Engineer: This site on a Bacillus Stc1 domain-containing protein mixes basic, acidic and hydrophobic side chains. How does a nanobody satisfy all three?

The target sequence is: MQQSKKRCSYCKKYKDLDQFHECKSNFDGLQGRCKPCNNRTRNTNKKTLIIPVEIDGEMIDHRYCKTCEELKPLDQFFSNGRGGRKAHCKPCYVEKVKKSKAIREALKNNRPDQARAIA

The starting nanobody is: QVQLVESGGGLVQAGGSLRLACIASGRTSSIKISAWFRQAPGKEREFVAAITGSGGTTYYGESVKGRFTISRDNAKNTVYLQMNRLKPEDTAVYFCAADDSPYDTLSDPNYWAFWGQGTQVTVSS

Analyst: That takes matching both charge and shape. The structures and effects here come from computation, not measurement, so real binding may differ. Numbering is sequential along each chain, with no antibody scheme. Each step is compared with the reference, the best design so far.

Engineer: What do D104L and L106E in CDR3 do?

Analyst: They are predicted to weaken binding greatly, and no reliable pose emerges. Binder Asp104 formed a salt bridge with target Lys15, while binder Leu106 packed against target Ile55. Both made backbone hydrogen bonds with target Glu54. Removing one charge and adding another beside Glu54 could each hurt.

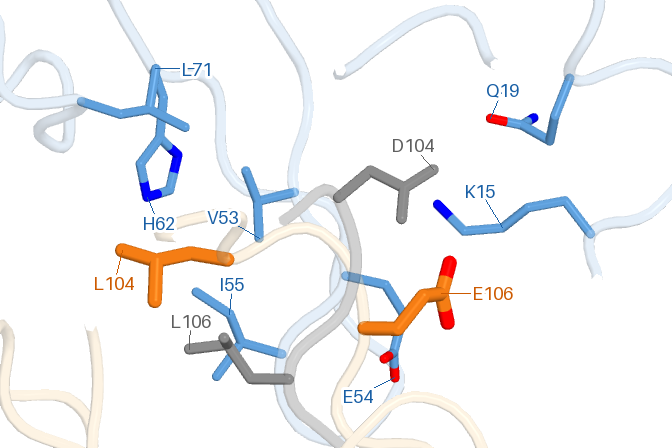
D104L and L106E overlaid on the earlier pose near target Lys15, Glu54 and Ile55, with old side chains gray, new ones orange and target residues blue. Throughout, dashed lines are the polar contacts of just the one model drawn; some don't hold up in repeat predictions, and the text doesn't count them.

Engineer: And S101A with L106V?

Analyst: The modelled interaction gets much weaker, with placement uncertain. Alanine lacks the hydroxyl that binder Ser101 offered target Lys13, and the shorter valine may fit target Ile55 poorly.

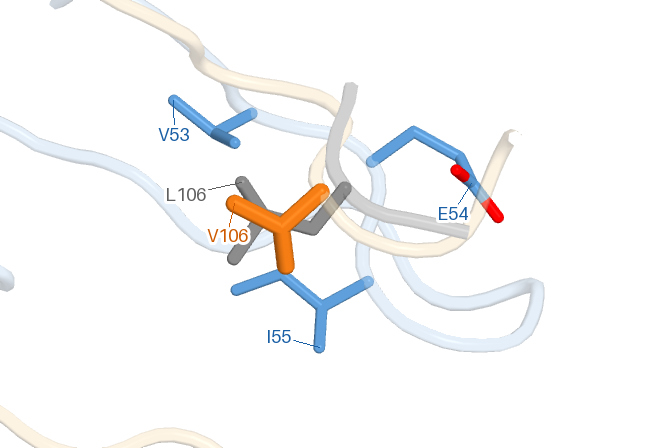
L106V overlaid on the earlier pose, beside target Val53, Glu54 and Ile55.

Engineer: What about S101Q and Y103A?

Analyst: That variant is predicted to bind worse. Binder Tyr103 covered target Val53 and Leu71 and hydrogen-bonded to the Leu71 backbone; alanine only grazes the target. Binder Gln101 loses the hydrogen bond to target Lys13, and the pose shifts, perhaps for want of the ring's support.

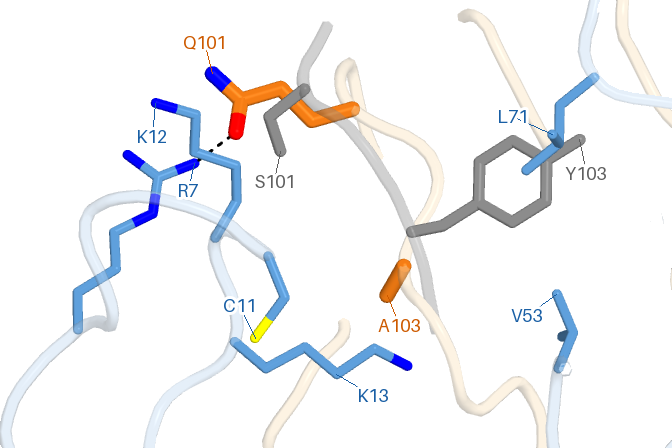
Y103A and S101Q near target Lys13, Val53 and Leu71.

Engineer: How does T52H in CDR2 fare with L106Y?

Analyst: Predicted binding is far weaker, with no dependable pose. Binder Thr52 only brushed target Glu70, whereas binder Leu106 sat against target Ile55. Either new ring might crowd the interface.

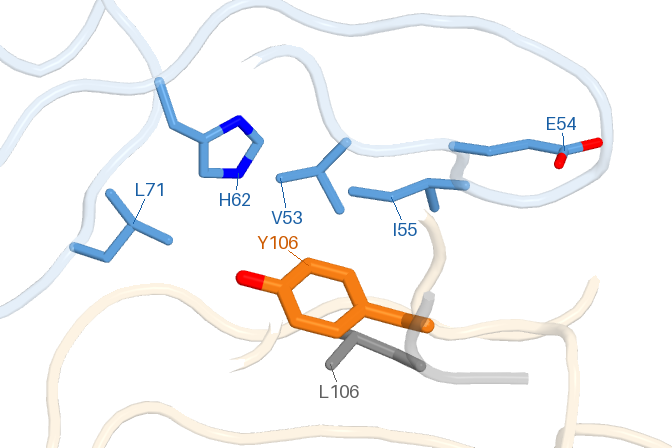
L106Y near target Glu54, Ile55 and His62.

Engineer: Suppose we make S54K and Y111D?

Analyst: The modelled interaction weakens sharply, and the arrangement is unresolved. Binder Ser54 hydrogen-bonded to target Glu70, and binder Tyr111 lay against target Lys13. Both new charges look complementary, but that evidently doesn't guarantee a fit.

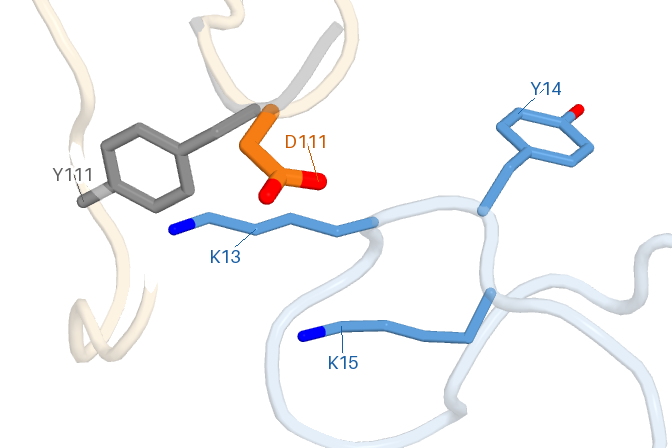
Y111D beside target Lys13, Tyr14 and Lys15.

Engineer: What comes of D99E and A113T in CDR3?

Analyst: Together they are predicted to strengthen binding, and they become the reference. Binder Glu99 keeps the salt bridge to target Lys13. Binder Thr113 packs against that lysine and hydrogen-bonds to it, where alanine made no steady contact, and binder Asp100 adds another salt bridge.

Engineer: Is anything given up?

Analyst: Binder Asp104 loses its bridge to target Lys15, and binder Tyr103 and Tyr111 each lose a hydrogen bond. Surrounding the lysine's charged tip with oxygen atoms plausibly outweighs that, though neither mutation is isolated.

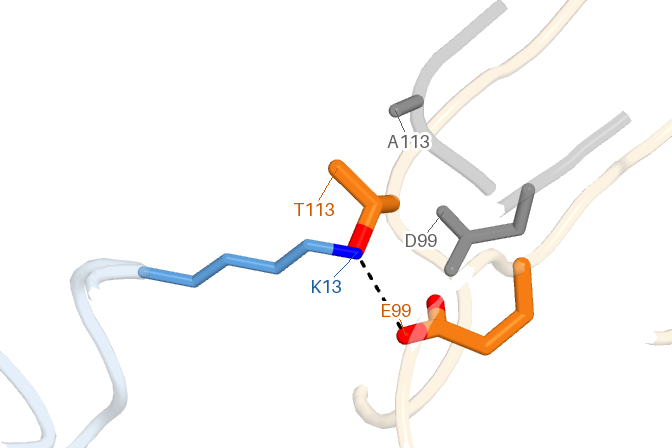
D99E and A113T around target Lys13.

Engineer: From there, what about D104P and T113A?

Analyst: This design is predicted to bind much worse. Binder Pro104 retains backbone bonding to target Glu54 and touches target Cys37, but binder Pro102 loses its packing on target Pro36 and Cys37. Target Lys13 also loses binder Thr113 and Asp100 as partners, so either region could be responsible.

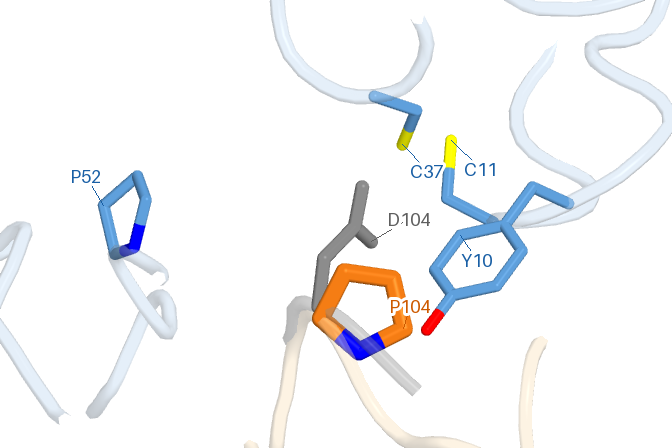
D104P near target Cys37 and Pro52, with the old binder overlaid on the new pose.

Engineer: And Y59R in CDR2 with N110K in CDR3?

Analyst: They are predicted to weaken binding heavily, leaving no trustworthy pose. Binder Tyr59 packed against target Ile55 and hydrogen-bonded to target His62, a double role that flexible, charged arginine may fill poorly. Binder Asn110 only skimmed target Asp16.

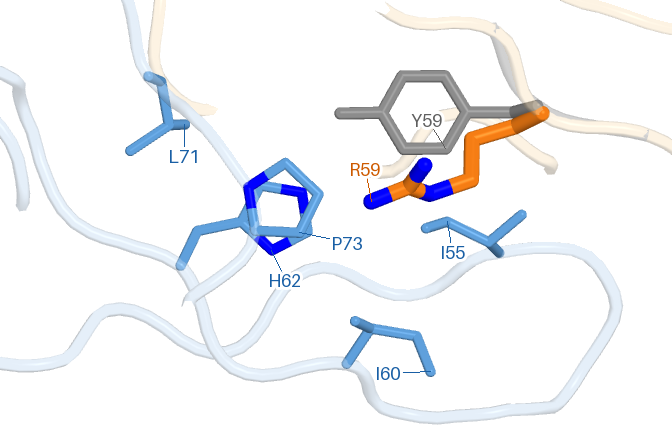
Y59R overlaid on the earlier pose, near target Ile55, His62 and Pro73.

Engineer: How about T105S and Y111W?

Analyst: The modelled interaction gets weaker. Binder Ser105 keeps threonine's hydrogen bond to target Glu54. Binder Trp111 contacts target Lys13, whereas tyrosine in the reference lay against target Gln19 and Pro36. Despite new hydrogen bonds from binder Tyr103, the Asp100 salt bridge and Pro102's packing on target Pro36 and Cys37 disappear. The larger ring may rearrange the loop.

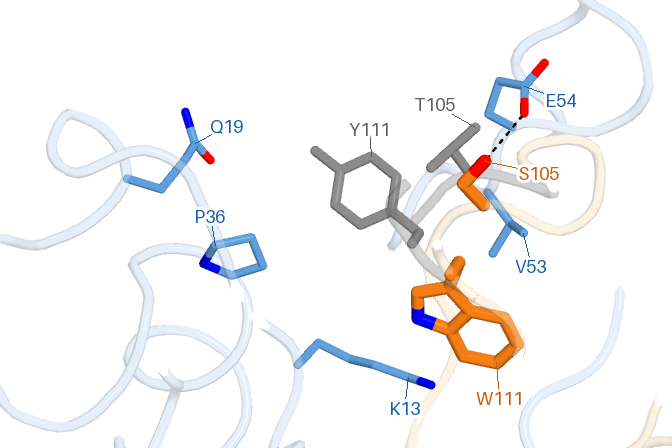
Y111W and T105S among target Lys13, Gln19, Pro36 and Glu54.

Engineer: What happens with S107N and N110I?

Analyst: Binding is predicted to be far weaker, and the pose is in doubt. Binder Ser107 hydrogen-bonded to target Glu54 and the Asp56 backbone, a geometry the longer asparagine may miss. Binder Asn110 had little contact to lose.

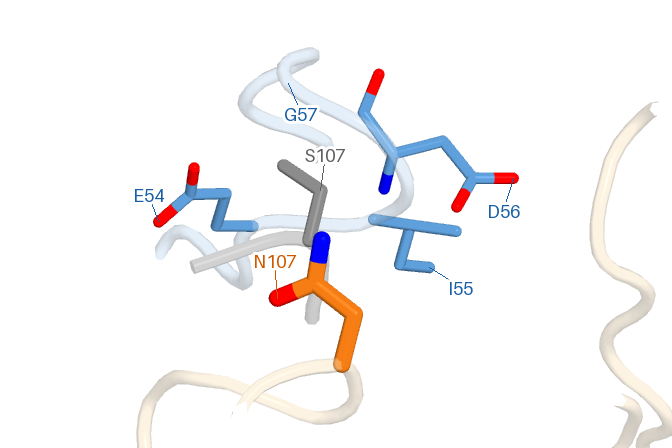
S107N beside target Glu54, Asp56 and Gly57.

Engineer: And Y59S with P102I?

Analyst: The pair is predicted to bind much worse, without a credible pose. Serine cannot match binder Tyr59's reach to target Ile55 and His62. Binder Pro102 nestled against target Pro36, Cys37 and Arg40; isoleucine is also hydrophobic but lacks proline's backbone restraint.

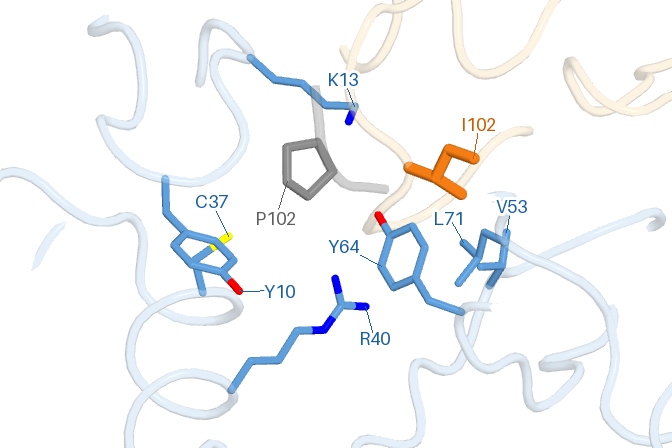
P102I near target Cys37, Arg40 and Tyr64.

Engineer: What do L106P and S107T give?

Analyst: A large predicted weakening, with no settled orientation. Proline has no amide hydrogen, which could disrupt binder Leu106's backbone pairing with target Glu54. Threonine keeps binder Ser107's hydroxyl but adds a methyl near target Asp56.

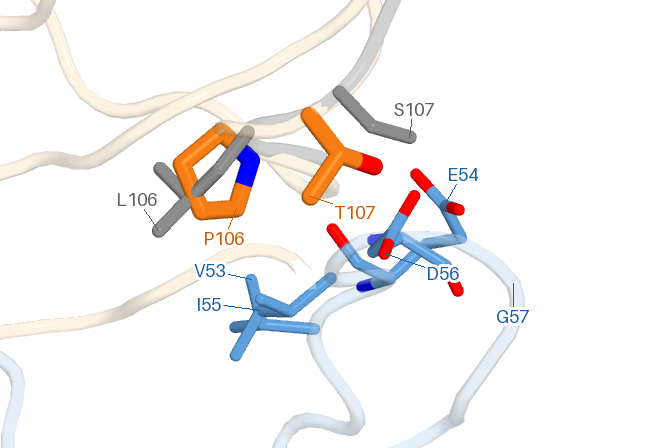
L106P and S107T overlaid on the earlier pose, along target Val53 to Gly57.

Engineer: What about T105N and Y111H?

Analyst: The modelled interaction gets stronger, so this becomes the reference. Binder Asn105 preserves the hydrogen bond to target Glu54 and adds packing against it. Binder His111 stays on target Gln19 but gives up tyrosine's contact with Pro36. A snugger amide or a smaller ring could explain the gain.

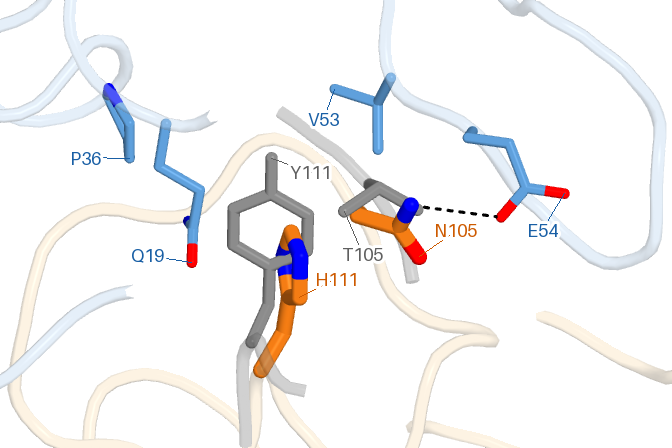
T105N and Y111H near target Gln19, Pro36 and Glu54.

Engineer: On that background, how do D104I and S107T fare?

Analyst: They are predicted to weaken binding severely, and placement becomes unreliable. Binder Asp104 touched target Pro36 and paired with the Glu54 backbone, while binder Ser107 bonded to the target Asp56 backbone. Both replacements branch close to the main chain and may distort this stretch.

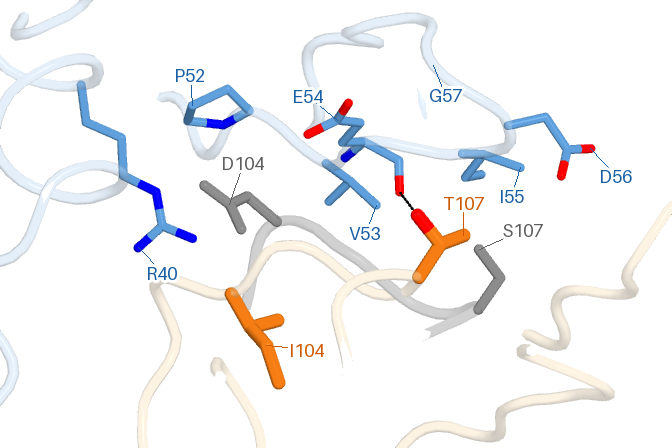
D104I and S107T along target Pro52 to Gly57.

Engineer: And Y59L with P102E?

Analyst: The modelled interaction is much weaker, with no convincing pose. Leucine cannot supply binder Tyr59's hydrogen bond to target His62. Glutamate might attract target Arg40, but it sacrifices binder Pro102's compact ring against target Pro36 and Cys37.

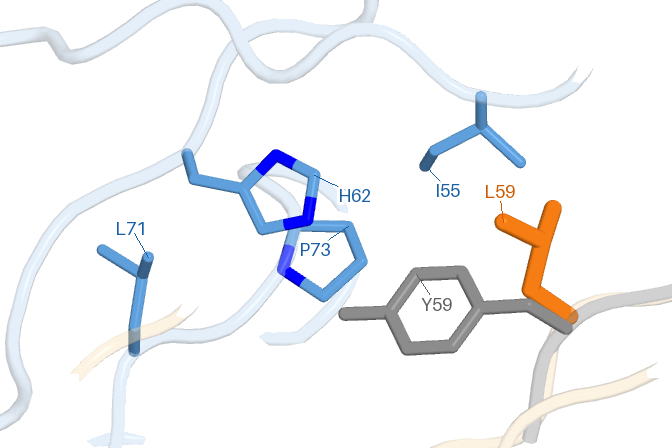
Y59L overlaid on the earlier pose, near target Ile55, His62 and Leu71.

Engineer: Suppose we make P102Y and N105D?

Analyst: That design is predicted to bind far worse, its pose undetermined. Binder Asp105 would put a negative charge where asparagine hydrogen-bonded to target Glu54, so repulsion is plausible. Replacing binder Pro102 may also unsettle the loop.

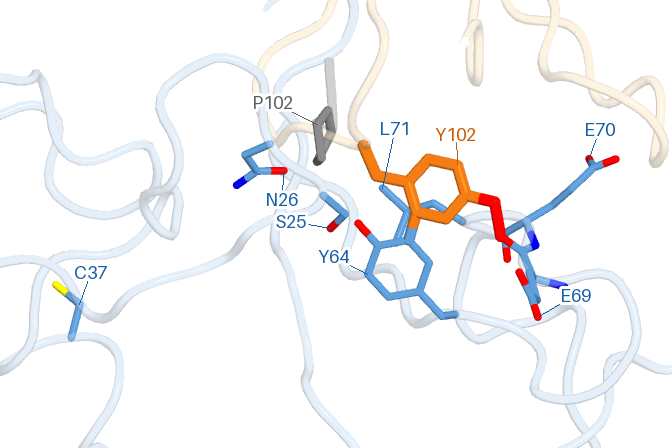
P102Y near target Cys37, Tyr64 and Leu71.

Engineer: What follows from D104N and H111D?

Analyst: Predicted binding weakens greatly. Binder Asn104 keeps aspartate's contacts and adds a hydrogen bond to target Gln19. Binder Asp111 trades packing on Gln19 for a salt bridge to target Lys15. However, binder Asp100's bridge to target Lys13 goes, as does packing on it by binder Ser101 and Thr113, which may matter more.

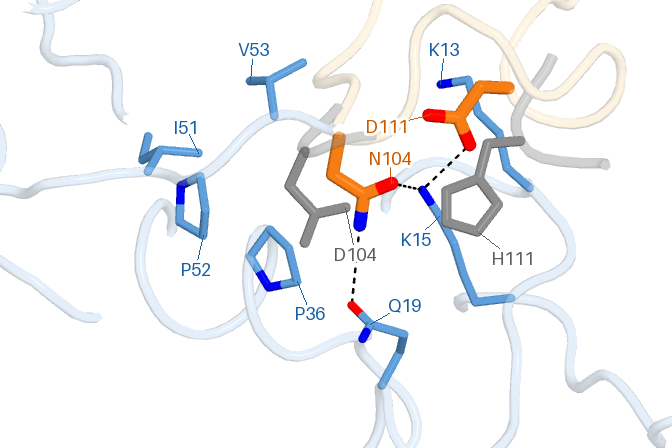
D104N and H111D near target Lys13, Lys15 and Gln19.

Engineer: And P102Y with T113A?

Analyst: The modelled interaction gets far weaker. Binder Tyr102 keeps proline's contacts and adds target Cys11, Lys13 and Lys15, so the ring can be accommodated. But binder Ala113 abandons target Lys13, and binder Asp100 and Ser101 lose their interactions with it too, a possible cause.

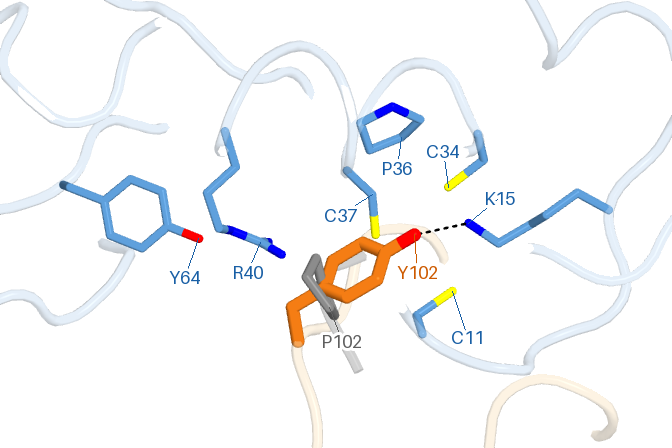
P102Y among target Cys11, Pro36, Cys37 and Arg40.

Engineer: Which design comes out best overall?

Analyst: The one carrying D99E, T105N, Y111H and A113T. It is predicted to bind far better than the start, with a confidently modelled interface.

Its sequence is: QVQLVESGGGLVQAGGSLRLACIASGRTSSIKISAWFRQAPGKEREFVAAITGSGGTTYYGESVKGRFTISRDNAKNTVYLQMNRLKPEDTAVYFCAAEDSPYDNLSDPNHWTFWGQGTQVTVSS

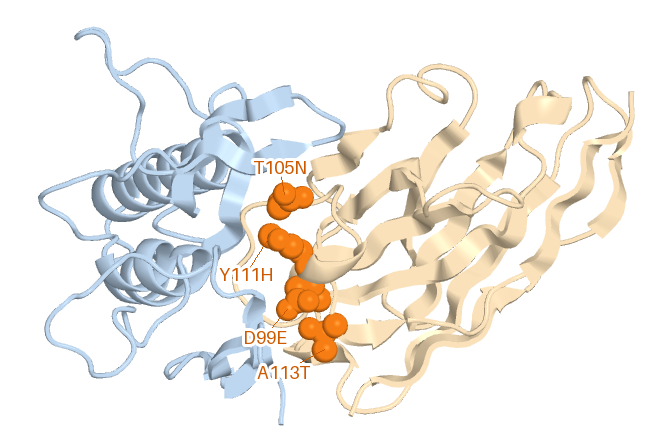
The final complex, with the target pale blue, the binder pale orange and side chains differing from the start as orange spheres.

Engineer: So what does this target want from a binder?

Analyst: The predictions favor surrounding target Lys13 with acids at binder positions 99 and 100 and small polar residues at 101 and 113. Along target Glu54 to Asp56, they favor backbone pairing through binder Asp104 and Leu106, a neutral hydrogen-bond donor at 105 and serine at 107. Binder Pro102 suits target Pro36 and Cys37, Tyr103 covers target Leu71, Tyr59 spans target Ile55 and His62, and His111 rests on target Gln19.

They disfavor acids beside target Glu54, replacing binder Tyr59, Pro102 or Leu106, and gaining contacts at the expense of those around target Lys13. Since the mutations came in pairs, each single-position preference remains an inference.